Client: The binder covers a mostly helical surface on the Colicin D immunity protein domain-containing protein from Companilactobacillus, where stretches from both ends of the chain shown lie together.

The target is: MGAINNKYRLLETNVLLDRFLTYREVFSEHFKTMKVIERGEALRYETYSRLADNYISNVHRFIKLCEDYIEKYHLENSQLTDKLNDYLMEVIDAISCLDTDHNVIDHSKLEKSKQKIHQKELEFMNAIGLLAN

The starting minibinder is: SLEVYENLLSDEWDTDEYREELKKFLFKWMRIVAKQVRKIVKEEGVKGVDELLELMEGQVRKGEVLAKFAGEFEKLVKELKEVVKELEKLQ

The predicted pose of the binder on its target:
Amino acid sequence: MGAINNKYRLLETNVLLDRFLTYREVFSEHFKTMKVIERGEALRYETYSRLADNYISNVHRFIKLCEDYIEKYHLENSQLTDKLNDYLMEVIDAISCLDTDHNVIDHSKLEKSKQKIHQKELEFMNAIGLLAN
Amino acid sequence: SLEVYENLLSDEWDTDEYREELKKFLFKWMRIVAKQVRKIVKEEGVKGVDELLELMEGQVRKGEVLAKFAGEFEKLVKELKEVVKELEKLQ
């Protein structure tokens, strides 16, 4: 039971880390694309409205992956879940830097969101590491 | 190893400070994996590590992981298995 549980916990935690790093890259690419669109260098299908829709869709996919993991291991009241929620709040809040009606970026909000997201990413990664110990 | 790490970073989004912290975390994670492998060896021997590797390879085959980082962790586990096998020859 102990060694078998260690193997499965390691495997599932590795999946969580892999998915987190993958979606972290996806979110950072969306913010990079915001600047590309602003400079007029975007591909013709890369608009702020389409970008925002895709961003939210990816947030939902990541949330579902994490919720399945949290439910499976009964982590609803854990530090991991607290740090995940903090991270997701900042990721979701960051989309408000886009004014899709006027096709503009609130650059002050974007920079504040960048700093907050980076801080919460490190906190969430640390929580993943503690769980795997 | 470093190539996979660099692919996670964006020049416009990630500060030099964040890049260094991510690198520190990834090395810490590899140390956690190594610690867990040692526990498996202690409890199940090399056979337990073989079972772990089979499960990891299964995750990749089924598309449950994107293999971007899974390959680095699998590589570490394989290296640790070889070290354990050499130590068992001394007994």
């Amino acid at each position: 039971m102990g060694a078998i549980n260690n193997k499965y916990r390691l495997l599932e935690t590795n999946v969580l880390l892999d998915r987190f790093l993958t979606y972290r890259e996806v979110f950072s690419e969306h913010f990079k694309t915001m600047k590309v669109i602003e400079r007029g260098e975007a591909l013709r299908y890369e608009t702020y409205s389409r970008l925002a829709d895709n961003y939210i869709s990816n947030v939902h996919r990541f949330i579902k992956l994490c919720e399945d993991y949290i439910e499976k291991y009964h982590l609803e009241n854990s530090q991991l879940t607290d740090k995940l929620n903090d991270y997701l709040m900042e990721v979701i809040d960051a989309i408000s830097c886009l004014d899709t009606d006027h096709n503009v970026i609130d650059h002050s909000k974007l920079e504040k969101s960048k700093q907050k997201i980076h801080q919460k990413e490190l906190e969430f990664m640390n929580a993943i590491g503690l769980l795997a110990n | 190893s470093l190539e996979v790490y660099e692919n996670l970073l964006s020049d416009e989004w990630d500060t030099d400070e964040y890049r260094e912290e991510l690198k520190k975390f990834l090395f810490k994670w590899m140390r956690i994996v190594a610690k867990q492998v040692r526990k498996i060896v202690k409890e199940e021997g090399v056979k337990g590590v073989d079972e772990l590797l089979e499960l990891m390879e299964g995750q990749v085959r089924k598309g449950e992981v994107l293999a971007k980082f899974a390959g680095e962790f699998e590589k570490l586990v394989k290296e640790l298995k070889e070290v354990v096998k050499e130590l068992e020859k001394l007994q």

Consultant: All the structures and binding outcomes here come from computation, and none is measured.

Client: What does F25L do in the binder's second helix?

Consultant: It is inferior by the score, so the start remains the running best. Binder F25 rests against target L17 and M125. Leucine keeps M125 and picks up target L122 and N126, but loses L17. That suggests a larger aromatic side chain is useful for spanning the two target helices.

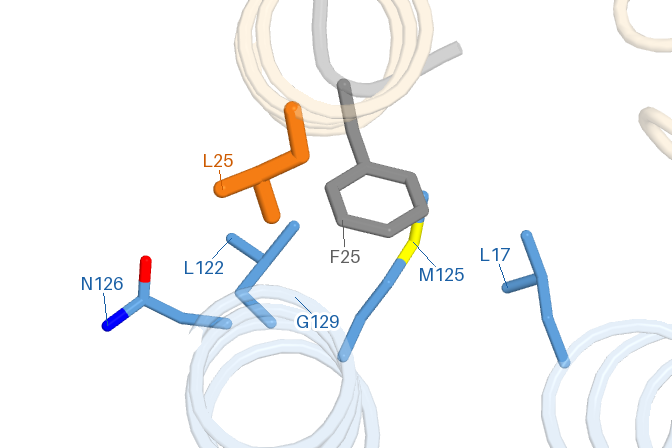
F25L near target L17, M125 and N126, with the old side chain gray, the new one orange and target residues blue. Only one of the repeated predictions is pictured each time, with dashes for its possible hydrogen bonds; the text counts only contacts that most of the models share.

Client: And Y18R, in the same helix?

Consultant: By the score it is inferior, and it is dropped. The tyrosine hydrogen-bonds to target R24 and E121 and lies against H118 and L122. Arginine keeps H118 and forms a salt bridge with E121, but brings its positive charge close to target R24. Repulsion may outweigh the new pairing.

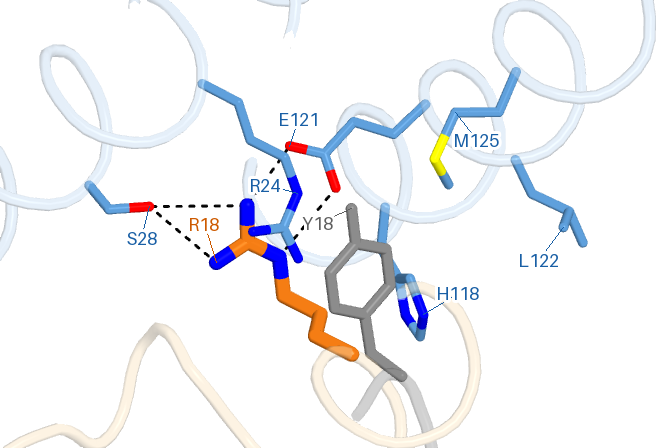
Y18R beside target R24, H118 and E121.

Client: How does F25W fare together with E44V?

Consultant: This candidate is about level by the score and is not adopted. Tryptophan retains target L17 and M125, adding I128 and a hydrogen bond to N126. Valine, further along the second helix, gives up a salt bridge to target K7. The pose shifts, and the two effects cannot be separated.

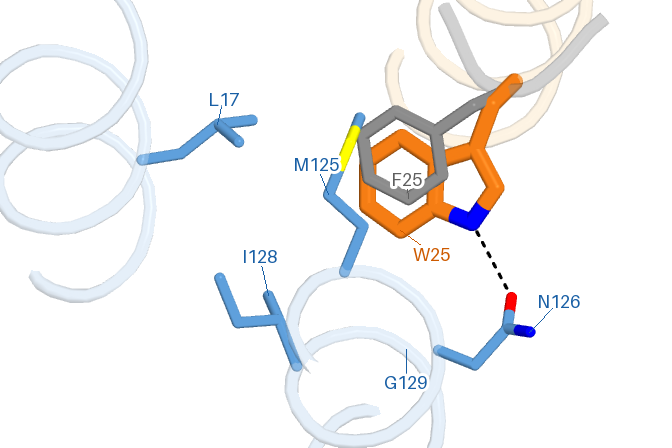
F25W among target L17, M125, N126 and I128.

Client: What about S10D with E64K?

Consultant: The pair is inferior by the score, so neither stays. In the first helix, aspartate meets target K32, which serine only grazed, while binder E12 loses that contact. In the third helix, binder position 64 loses its backbone hydrogen bond to target R19. Either substitution could be responsible.

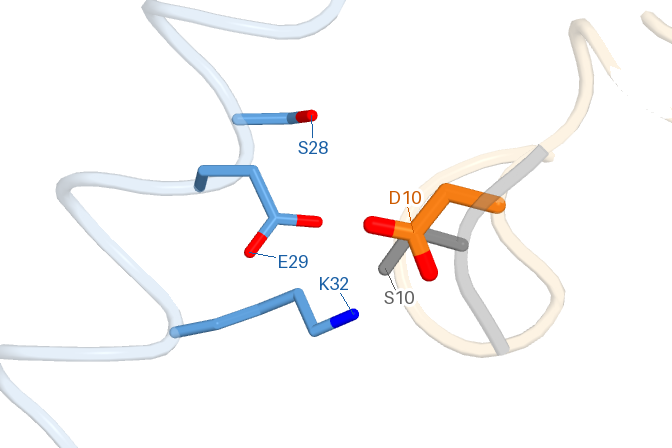
S10D near target S28, E29 and K32.

Client: Suppose the substitution is E44R?

Consultant: That is far inferior by the score and is discarded. Binder E44 pairs with target K7, and arginine would put a positive charge opposite that lysine. Repulsion is plausible, but the binder cannot be placed reliably, so its new contacts are unknown.

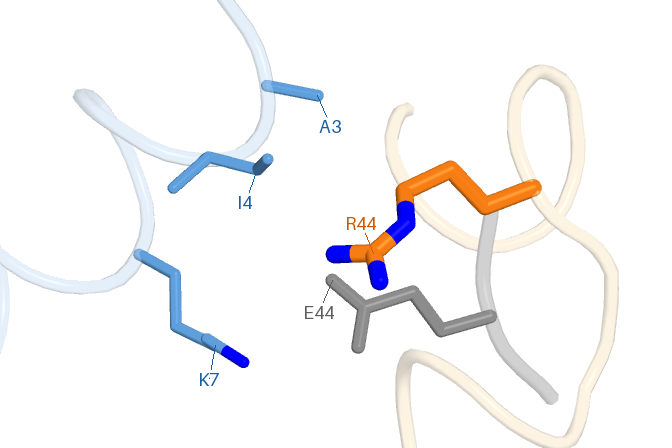
E44R near target A3, I4 and K7.

Client: What comes of W29Q plus F69Y?

Consultant: A far inferior candidate by the score, also discarded. Binder W29, in the second helix, nestles among target T13, N14, L17, I128, G129 and A132, whereas binder F69, in the third, only brushes target D18. No dependable pose emerges. Losing the broad tryptophan ring is the likelier cause, though it is not isolated.

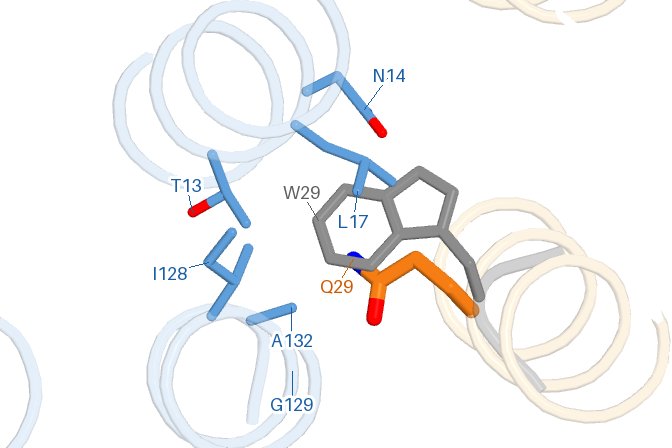
W29Q amid target T13, N14, L17 and I128.

Client: And W13V combined with L22M?

Consultant: This is inferior by the score, and the start still stands. From the binder's loop, W13 touches target S28, F31, L110, K114 and I117 and hydrogen-bonds to H118. Valine reaches only K114. Methionine in the second helix preserves leucine's contact with target M125, so the smaller loop residue probably explains the decline.

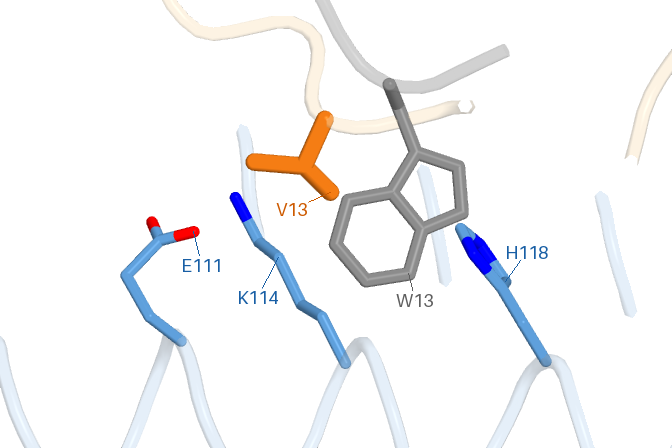
W13V near target K114 and H118, with the old binder laid onto the new pose.

Client: What does D14N do in that loop?

Consultant: It is far superior by the score and becomes the running best. Aspartate has a salt bridge to target R24 and a hydrogen bond to H118; asparagine simply hydrogen-bonds to R24. Meanwhile binder D11 gains a hydrogen bond to target S28 and a salt bridge to target K32, despite nearing the like charge of target E29. Removing a charge may let this acidic loop settle more favorably.

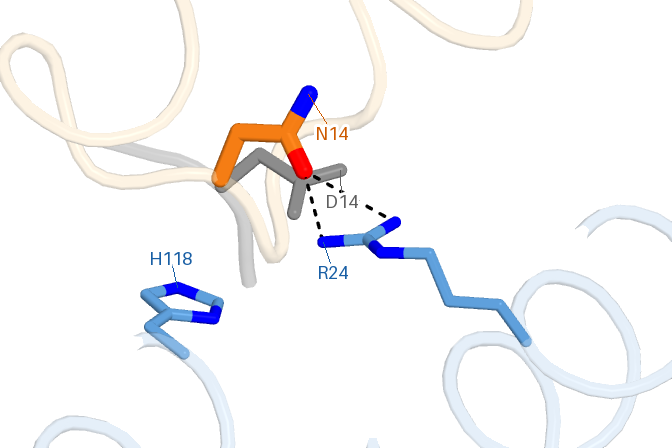
D14N beside target R24 and H118.

Client: With D14N carried forward, how does E44L do?

Consultant: It comes out inferior by the score and is left behind. Leucine touches target K7 but cannot pair with its charge. The pose shifts, and binder E51 and L52 also lose their contacts with K7. The cost may lie in that wider rearrangement.

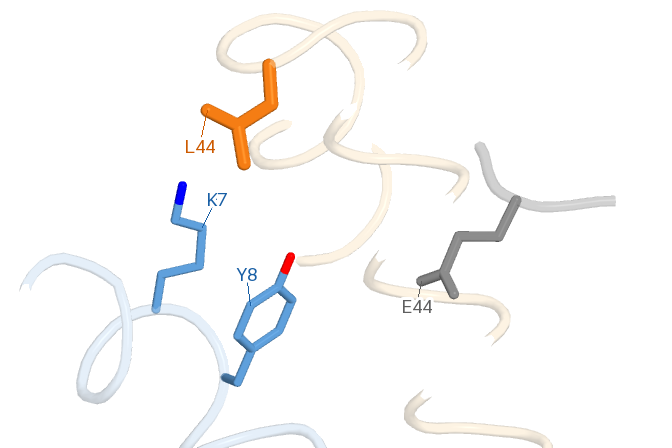
E44L near target K7 and Y8, with the old binder laid onto the new pose.

Client: What happens with I32K and F69K?

Consultant: Together they are far superior by the score, and both join the running best. In the second helix, isoleucine rests on target G129 and A132. Lysine keeps A132 while hydrogen-bonding to the G129 backbone and target N133, which suits a long chain with a polar tip. Binder F69, by now touching target D18, L21, T22 and E25, gives way to a lysine with no lasting contact. The binder's first helix gains there, with V4 against target L21 and T22 and Y5 bonded to target D18. Neither substitution can take sole credit.

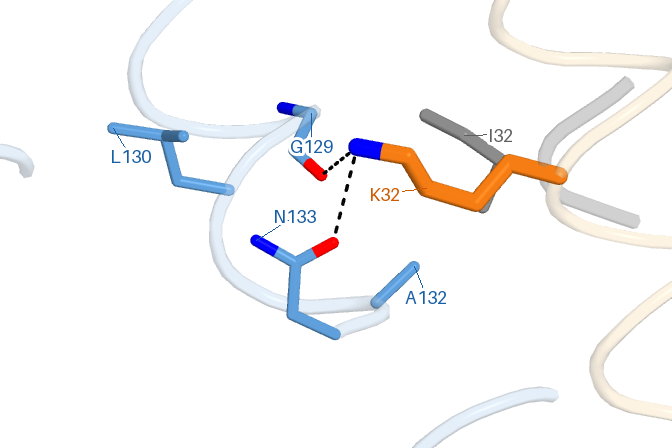
I32K beside target G129, A132 and N133.

Client: How about S10D with W29Y?

Consultant: By the score this is far inferior, so it is rejected. Tyrosine retains the contact with target L17 and the hydrogen bond that tryptophan now makes to target N14, but loses T13, I128, G129 and A132. The pose shifts, and binder V4 and Y5 lose their recent gains. Binder position 10 has no stable contact either way, which points toward the smaller ring without proving it.

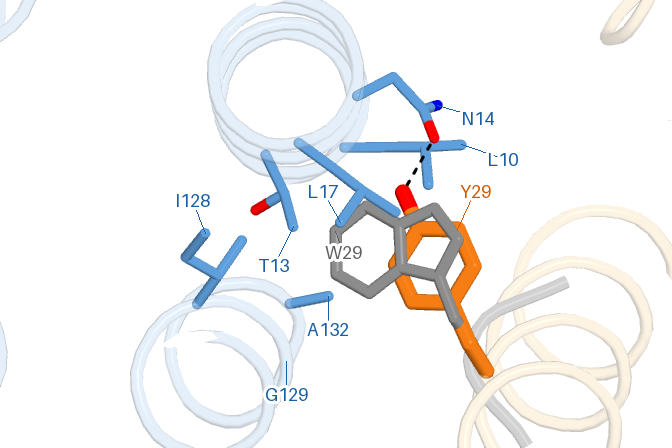
W29Y among target N14, L17, I128 and A132.

Client: What is the effect of Y5I?

Consultant: It is roughly even by the score, and tyrosine stays. Isoleucine forfeits the hydrogen bond to target D18 and hardly reaches L21, so those contacts from this first-helix position appear dispensable.

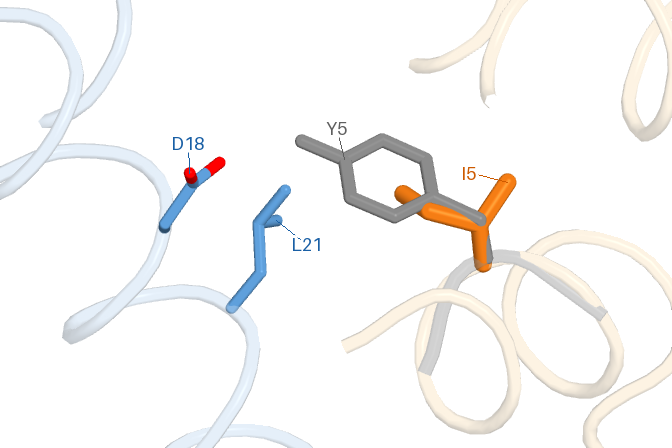
Y5I near target D18 and L21.

Client: And Y18Q alongside G48D?

Consultant: The candidate is comparable by the score and is not kept. Glutamine holds only target H118, losing R24, E121, L122 and M125. Binder position 48, in a loop, skims target K7 before and after, while binder E44 gains target A3 and N6. The contacts do not readily explain why so much loss is tolerated.

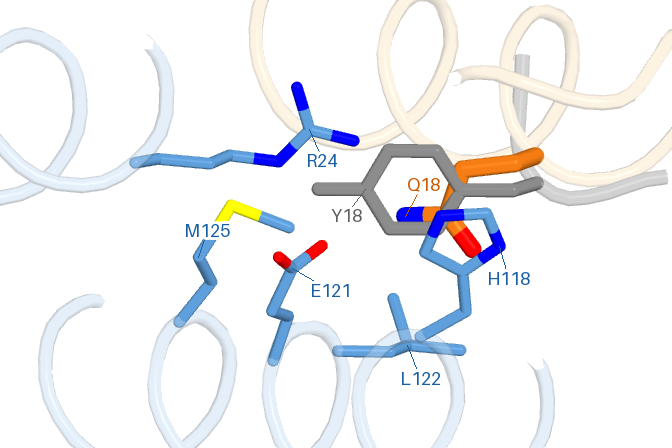
Y18Q near target R24, H118 and E121.

Client: Where does N7Y land?

Consultant: About level by the score, leaving the running best unchanged. This first-helix position loses its hydrogen bond to target E25, while binder V4, L8 and D11 come against that glutamate, perhaps compensating.

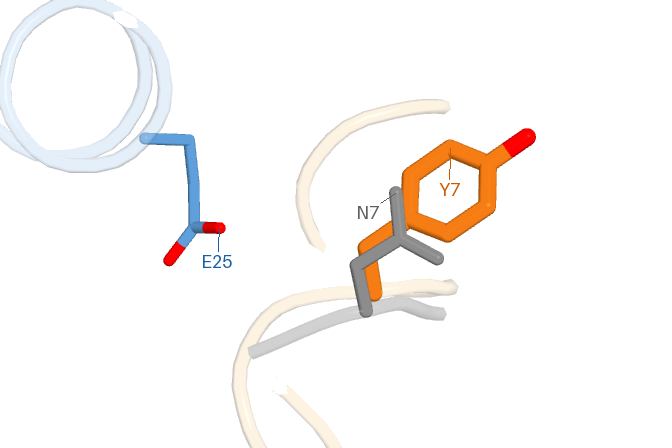
N7Y beside target E25.

Client: What about W29M with K62E?

Consultant: That pair is far inferior by the score and is set aside. It yields no trustworthy pose. Methionine lacks tryptophan's flat ring and its hydrogen-bond donor for target N14. In the third helix, binder K62 has a salt bridge to target D18, which glutamate would be expected to repel. Either change, or both, could do the damage.

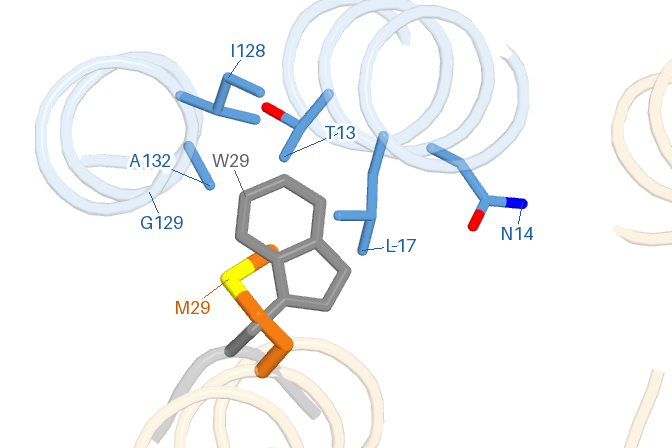
W29M amid target N14, L17 and I128.

Client: How do Q36F and V37F fare in the second helix?

Consultant: They are far inferior by the score, and neither is retained. Binder Q36 touches target L10 and A132 and hydrogen-bonds to the A132 backbone. Phenylalanine cannot make that bond and lies against target K7 and L10. Binder position 37 goes from grazing L10 to no consistent contact. The pose shifts and first-helix contacts are lost, possibly because the added bulk fits poorly.

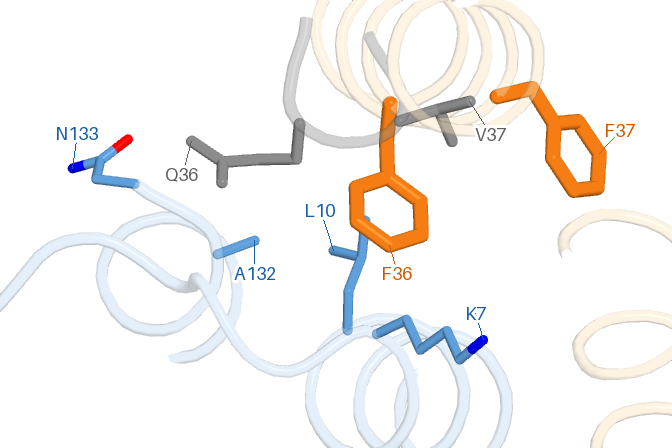
Q36F and V37F near target K7, L10 and A132.

Client: And L55F with K62R, in the third helix?

Consultant: By the score they essentially tie with the running best, which stays. Phenylalanine covers target L10, L11 and N14 as leucine does, and arginine preserves the salt bridge to target D18. Conserving the chemistry seems sufficient here.

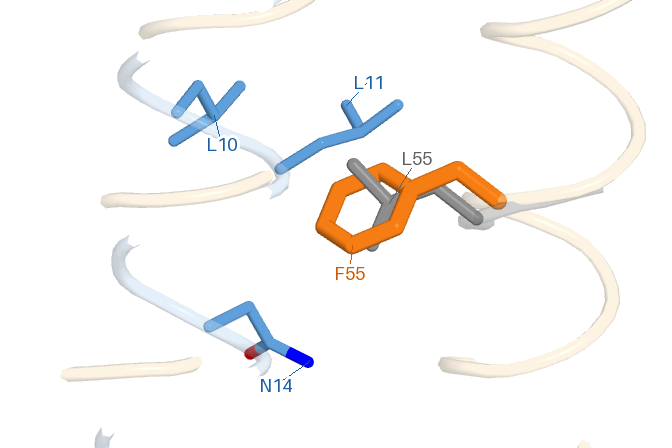
L55F against target L10, L11 and N14.

Client: Which design is best overall?

Consultant: The one carrying D14N, I32K and F69K. It is far superior to the start by the score, with a confidently predicted interface.

Its sequence is: SLEVYENLLSDEWNTDEYREELKKFLFKWMRKVAKQVRKIVKEEGVKGVDELLELMEGQVRKGEVLAKKAGEFEKLVKELKEVVKELEKLQ

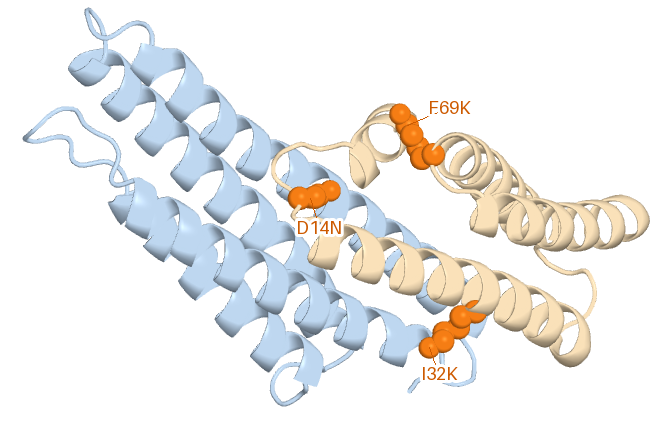
The whole final complex, with the target pale blue, the binder pale orange and the side chains changed by D14N, I32K and F69K as orange spheres.

Client: So what does this target want from a binder?

Consultant: The predictions favor large aromatics at the heart of the interface: binder W13 against target F31 and K114, F25 spanning target L17 and M125, and W29 between target N14 and I128. Every candidate replacing W29 falls far behind, although each carries a second substitution.

Around these, they favor neutral asparagine at binder 14 facing target R24, lysines at binder 32 and 69 taken together, and glutamine at binder 36 for the target A132 backbone. A hydrophobic residue at binder 55 and a positive one at 62, opposite target D18, also fit. Binder positions 5 and 7 are more forgiving, as is 18 when it takes glutamine alongside G48D.

They argue against shrinking the aromatics at binder 13, 25 and 29, placing arginine near target R24 or K7, using leucine at binder 44, and putting phenylalanines at both 36 and 37.